# Editing an antibody Fv against a Bacteroidales ABM domain-containing protein

The target was an ABM domain-containing protein from Bacteroidales: MIVITRNMKVAKDFTNRVIEDLSHPSAVSKAEGFIRRDVLINRDAEDFDIIKMIIYWENKESLTKWHGSKEHQQGHIERHKQQKESGKEPINRKALNLTIEEYEVVYSLLAE

We began with this Fv, its heavy chain (HC) and light chain (LC) each numbered sequentially: VH: EVQLVQSGAEVKKPGESLKISCKGSGYTFTSYFIGWVRQMPGKGLEWMGLIFAYDSTTEYSPSFQGQVTISADKSITTAYLQWSSLKASDTAMYYCARLNVILTNAFDSWGQGTLVTVSS VL: DIVMTQTPLSSPVTLGQPASISCRSSQSLQVYIWLSLLSWLQQRPGQPPRLLIYEAASRASGVPDRFSGSGAGTDFTLKISRVEAEDVGVYYCMQSFTYPYTFGGGTKVEIK

Here is the predicted structure of the unmutated complex.
């Protein structure tokens, strides 16, 4: 089991736009080996929020196969149409301080 | 360290077959795509296609569909590019490259290239 | 197919001076409001291509900070803040938004 994190530091006036952009149904929910995707927020700081997108996959091969699939690329086209219809401008990537990390899950304790 | 090592230069005649190789090391070969890129003499880069060595899934550029075969042998961490019948217009430098869809969404490691010369 | 247009075709530069390279795509490469699937490659004379910038603005490992990428959607820029002799070569933009993947025509940077 692997976890990919996308971590962002977002000025408070952009927070709702970023959350709205990340919080939508996706064909990835039907992909083999996909487990879960969470969007997390920490609002403690006065002038920025921290947003994390955490994605769980059974293995790296399932993740890679999904990203190379035509279904995934069709999702790019659909998301672009939605963004264009909203009329919202792109956010400068540098302003988000985006980092991406990969983890192997070595232990899980689940509720009974 | 990630490395892609390609087979040596080839001098061929039109109509001959050819199979060139790209051996990956320093990473889990079956976790990434390998792409092939052509560069004709004095020209830019052209994407030919991809292979996922885990299950041999391939994607071809429409410009190369039916003209080359992309394959892999995961037991020796090697990808291949193959022609059944070479043409003079196949004279080019051919690169393999690793596509990292996890971190970069880009070709983040490149082979040294294989020069293929096809002349009568 | 997404057409990638680079300008200028050639950029002769005095050592220590900046260089700026433009890439325009025929359609948006935007997936999220902060994420464009555009990369920049460097090809030094007689060498294979090398990844410089991924996702429009992120430097690849080992790339000097004098290289920077910016832009989103359809308009992207690669800047070299102070050109060094080792920066001579051809620079390509590439999109990984959808198949077929496509490259710009290249920009030759040379010392005058």

Every structure and outcome here was computed by a prediction model, and none was measured.

## LC F97W

All told, the LC F97W variant was predicted to bind more strongly than the start, and it became the incumbent. In CDR-L3, tryptophan kept phenylalanine's packing against target His76 and Ile77 and its backbone hydrogen bond to His76, while LC Ser28 left target His80. Perhaps the larger ring covered this helical patch better.

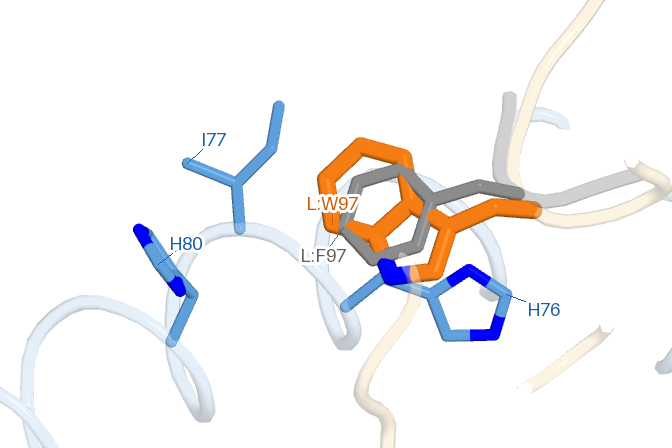
LC F97W beside target His76, Ile77 and His80, with the old side chain gray, the new one orange and the target's residues blue. Throughout, dashed lines are the polar contacts of just the one model drawn; some don't hold up in repeat predictions, and the text doesn't count them.

## HC F33Y

Predicted affinity after HC F33Y was essentially unchanged, so the incumbent stayed. Either ring at this CDR-H1 position lay against target Thr64 and Gly68, and the added hydroxyl found no hydrogen-bond partner on the target.

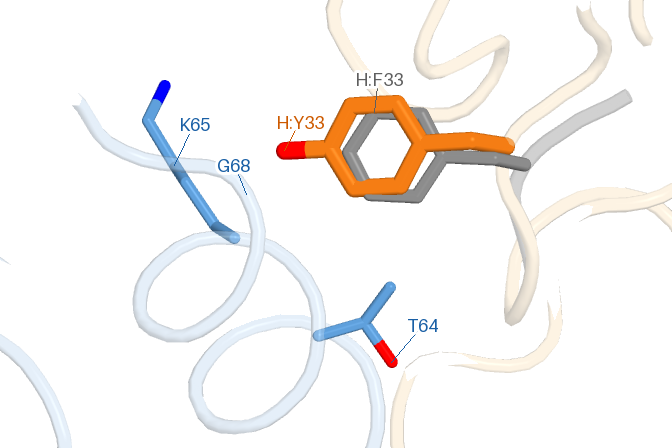
HC F33Y with target Thr64, Lys65 and Gly68.

## HC V101F+L103F

The HC V101F+L103F variant's modelled engagement with the target intensified, and both CDR-H3 edits were carried forward. HC Val101 had touched target Thr64 and His67; phenylalanine covered His67 and Gly68. HC Leu103 had only grazed target Ile100, Glu101 and Glu102, whereas phenylalanine settled against that strand. The rings' greater reach plausibly outweighed packing lost by HC Ile102, though neither edit was tested alone.

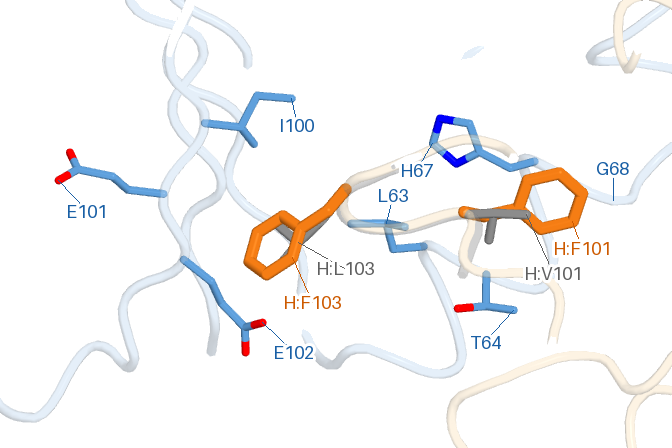
HC V101F+L103F among target Thr64, His67, Gly68, Ile100, Glu101 and Glu102.

## HC F33Y with the new CDR-H3

Computed affinity after HC F33Y, now on the edited background, stood about level with that of the incumbent, which was retained. Tyrosine again met target Thr64 and Gly68 as phenylalanine had, suggesting that the ring did the work.

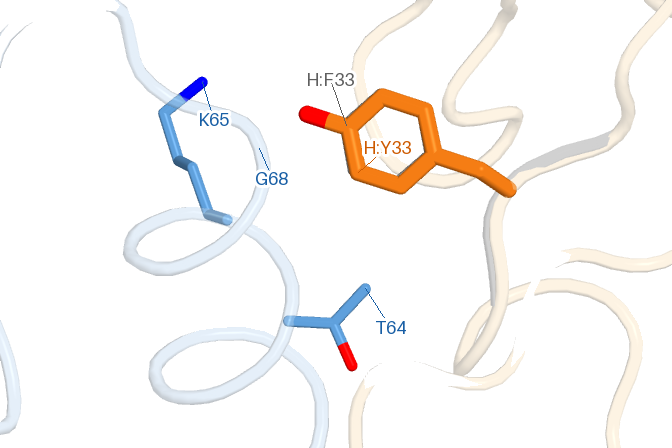
HC F33Y near target Thr64, Lys65 and Gly68.

## HC E59W + LC Y32G

The binder with HC E59W + LC Y32G was a stronger predicted hit and became the incumbent. In CDR-H2, glutamate had scarcely reached target Lys70; tryptophan rested against it and hydrogen-bonded to the target's Gly68 backbone. In CDR-L1, glycine gave up tyrosine's packing with target Asp21, Leu22, Met53 and Arg79, while LC Trp34 exchanged target Met8 for Arg93. The gain could have come from the new indole, a more flexible loop, or both.

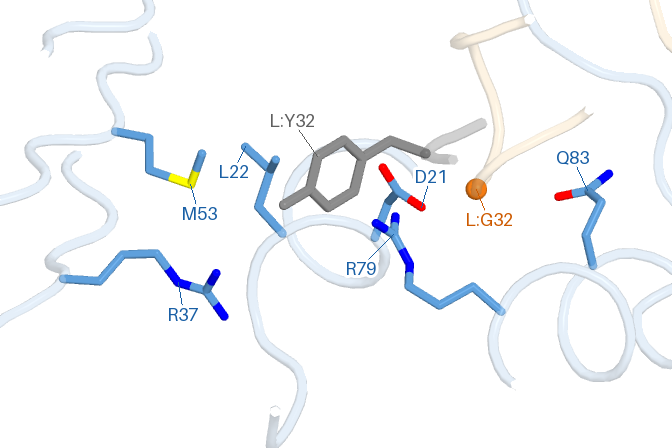
LC Y32G with target Asp21, Leu22, Met53, Arg79 and Gln83.

## LC V31K

Overall, the LC V31K variant was predicted to bind more weakly than the incumbent and was dropped. This CDR-L1 valine had nestled against target His76 and Arg79. Lysine kept His76 and hydrogen-bonded to target His72 but lost Arg79, and LC Trp34 came off target Arg93. A long, positive side chain may have been a poor neighbour for Arg79.

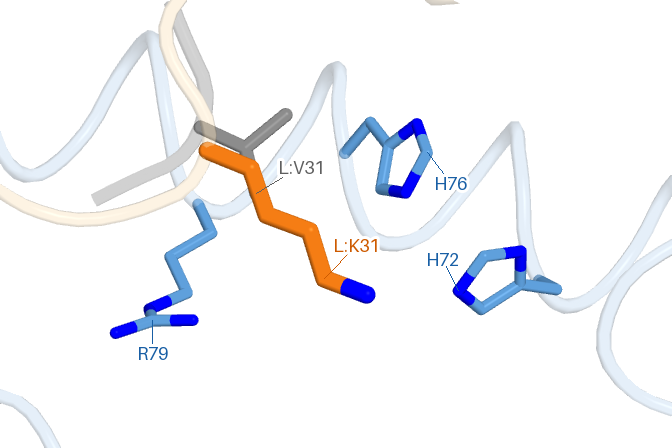
LC V31K beside target His72, His76 and Arg79.

## HC F101Y

Expected affinity after HC F101Y was about the same, and the incumbent kept its phenylalanine. Both rings at this CDR-H3 position covered target His67 and Gly68, so the site apparently had room for a hydroxyl but little use for one.

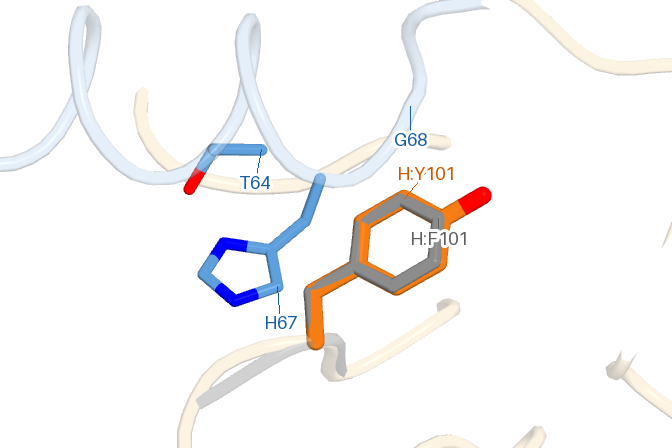
HC F101Y with target Thr64, His67 and Gly68.

## HC F52H + LC I33V

The HC F52H + LC I33V variant's modelled engagement remained steady, leaving the incumbent in place. In CDR-H2, histidine preserved phenylalanine's contacts with target Glu61, Thr64 and Lys65, adding hydrogen bonds to Thr64 and the Glu61 backbone. In CDR-L1, valine lost isoleucine's reach to target Arg17 and Val18. The new bonds may only have repaid the cost of taking polar groups out of water.

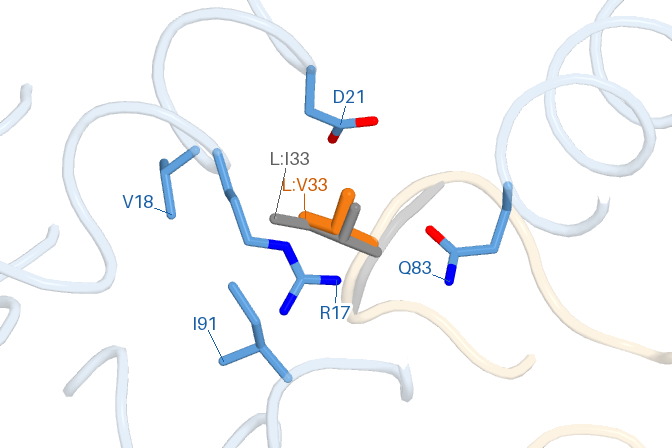
LC I33V with target Arg17, Val18, Asp21 and Ile91.

## HC Y54R + LC G32I

Predicted affinity after HC Y54R + LC G32I stood below that of the incumbent, and neither edit was kept. In CDR-H2, arginine lay against target Glu61 as tyrosine had, without forming a salt bridge. In CDR-L1, isoleucine, like glycine, merely brushed the target around Asp21 and Arg79, while LC Trp34 shifted from target Arg93 to Arg6. Losing either the aromatic ring or glycine's flexibility could have been responsible.

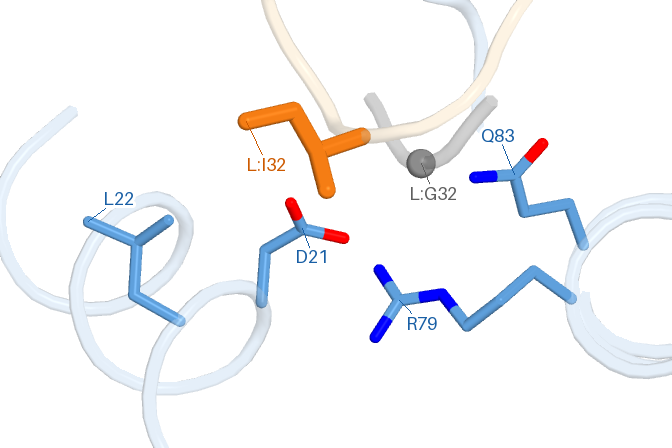
LC G32I near target Asp21, Leu22, Arg79 and Gln83.

## LC I33V

With LC I33V alone, the binder was a comparable hit in the prediction, and the incumbent held. Valine again lost target Arg17 and Val18 but kept the packing and backbone hydrogen bonds with target Asp21 and Ile91. Isoleucine's extra reach therefore seemed dispensable, which suggested that HC F52H had been roughly neutral too.

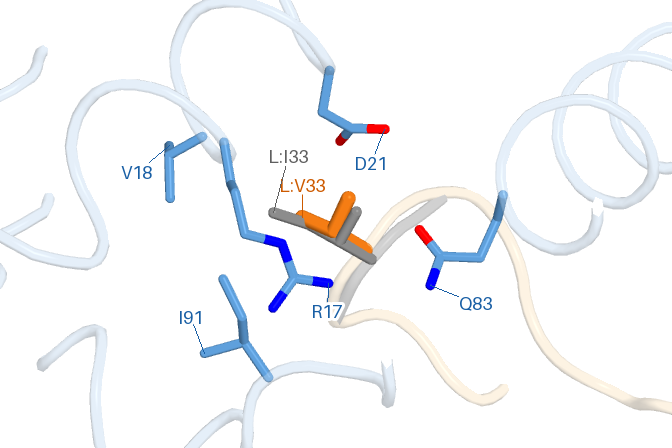
LC I33V beside target Arg17, Val18, Asp21 and Ile91.

## LC T98S

On balance, the LC T98S variant was predicted to bind no differently from the incumbent and was not adopted. This CDR-L3 threonine had hydrogen-bonded to target Gln73, which serine hardly touched. That bond apparently contributed little.

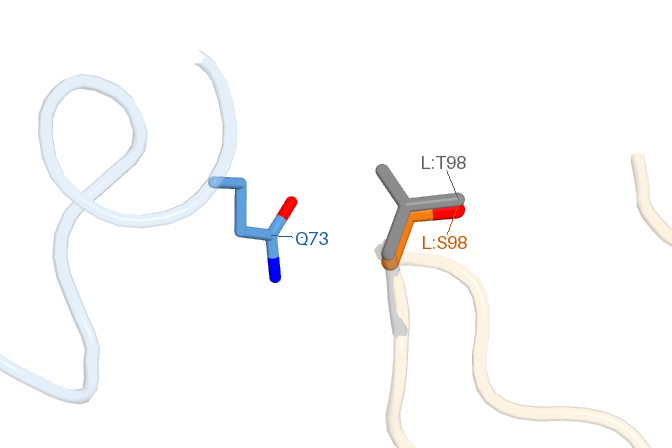
LC T98S with target Gln73.

## LC V31N+I33H

Computed affinity after LC V31N+I33H was reduced, so the incumbent remained. In CDR-L1, asparagine kept valine's contacts with target His76 and Arg79 and added a hydrogen bond to Arg79. Histidine preserved isoleucine's backbone bonds but traded target Arg17 and Val18 for Gln83. Meanwhile, LC Trp34 moved from target Arg93 to Ile91. These positions may prefer nonpolar side chains, though the two effects could not be separated.

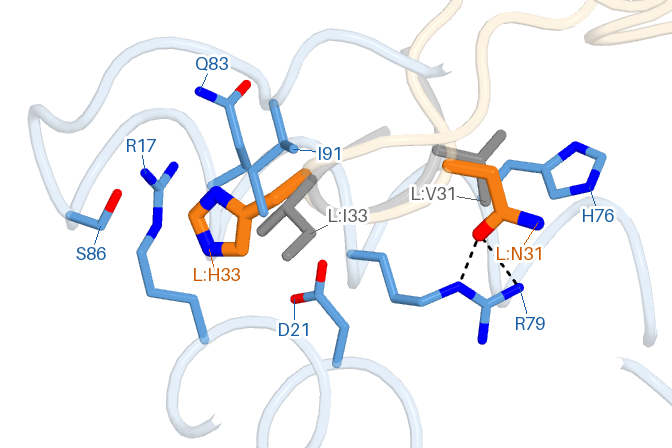
LC V31N+I33H among target Arg17, Asp21, His76, Arg79, Gln83 and Ile91.

## HC Y32W

The HC Y32W variant's predicted engagement held steady, and the incumbent was kept. In CDR-H1, tyrosine had skimmed target Lys60 and Thr64, whereas tryptophan pressed against Lys60. The contacts did not explain why that closer fit brought no benefit.

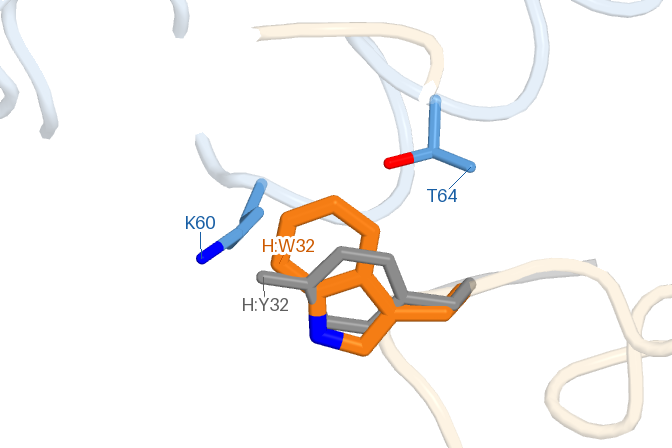
HC Y32W beside target Lys60 and Thr64.

## HC W59E + LC G32S

Modelled affinity after HC W59E + LC G32S stood below the incumbent's, and the pair was discarded. The restored CDR-H2 glutamate formed a salt bridge with target Lys70, replacing tryptophan's packing there and its hydrogen bond to target Gly68. In CDR-L1, serine made the same glancing contacts as glycine, and LC Trp34 again lost target Arg93. The salt bridge may have been a poor substitute for the indole, or serine may have constrained the loop.

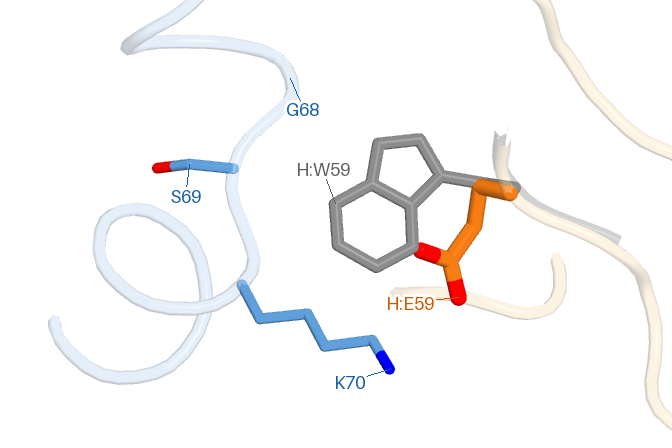
HC W59E with target Gly68, Ser69 and Lys70.

## HC T30G

The binder with HC T30G was predicted to be a comparable hit, so the incumbent stayed. Threonine and glycine at this CDR-H1 position both made only faint contact with target Glu61, so there was probably little to lose.

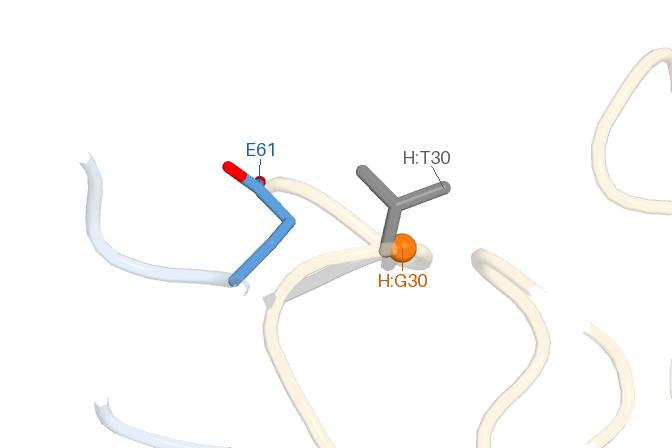
HC T30G near target Glu61.

## HC E59W+V101F+L103F and LC Y32G+F97W

The best design overall carried these edits and was predicted to bind far better than the start, with a confidently modelled interface.

Its sequence was: VH: EVQLVQSGAEVKKPGESLKISCKGSGYTFTSYFIGWVRQMPGKGLEWMGLIFAYDSTTWYSPSFQGQVTISADKSITTAYLQWSSLKASDTAMYYCARLNFIFTNAFDSWGQGTLVTVSS VL: DIVMTQTPLSSPVTLGQPASISCRSSQSLQVGIWLSLLSWLQQRPGQPPRLLIYEAASRASGVPDRFSGSGAGTDFTLKISRVEAEDVGVYYCMQSWTYPYTFGGGTKVEIK

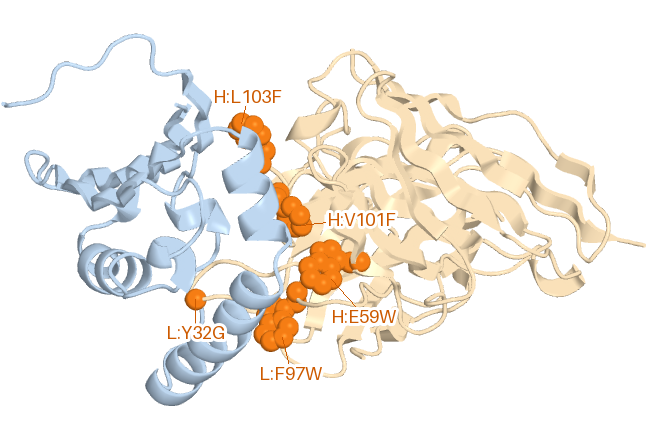
The whole final complex, with the target pale blue, the binder pale orange and side chains that differ from the start as orange spheres.

So what did this target want from a binder? The predictions favored aromatic side chains across much of the site: LC Trp97 against target His76 and Ile77, HC Phe101 or Tyr101 against target His67 and Gly68, HC Phe103 on target Ile100, and HC Trp59 beside target Gly68 and Lys70. Of these gains, only that of LC Trp97 was isolated.

In CDR-L1, they favored compact residues: valine at LC 31, glycine at LC 32, although that position only ever changed with a partner, and isoleucine or valine at LC 33, whose backbone bonded to target Asp21 and Ile91. LC Trp34 lost its packing against target Arg93 in every variant predicted to bind more weakly, so that contact looked worth preserving, though it was never shown to be the cause.

The predictions were indifferent to the edits tried at HC 30, 32, 33 and 52 and at LC 98. They argued against lysine at LC 31 and, less directly, against the paired changes: polar residues at LC 31 and 33, or replacing LC Gly32 while swapping the ring at HC 54 or 59 for a charge. A new hydrogen bond or salt bridge was, by itself, no reason to expect tighter binding.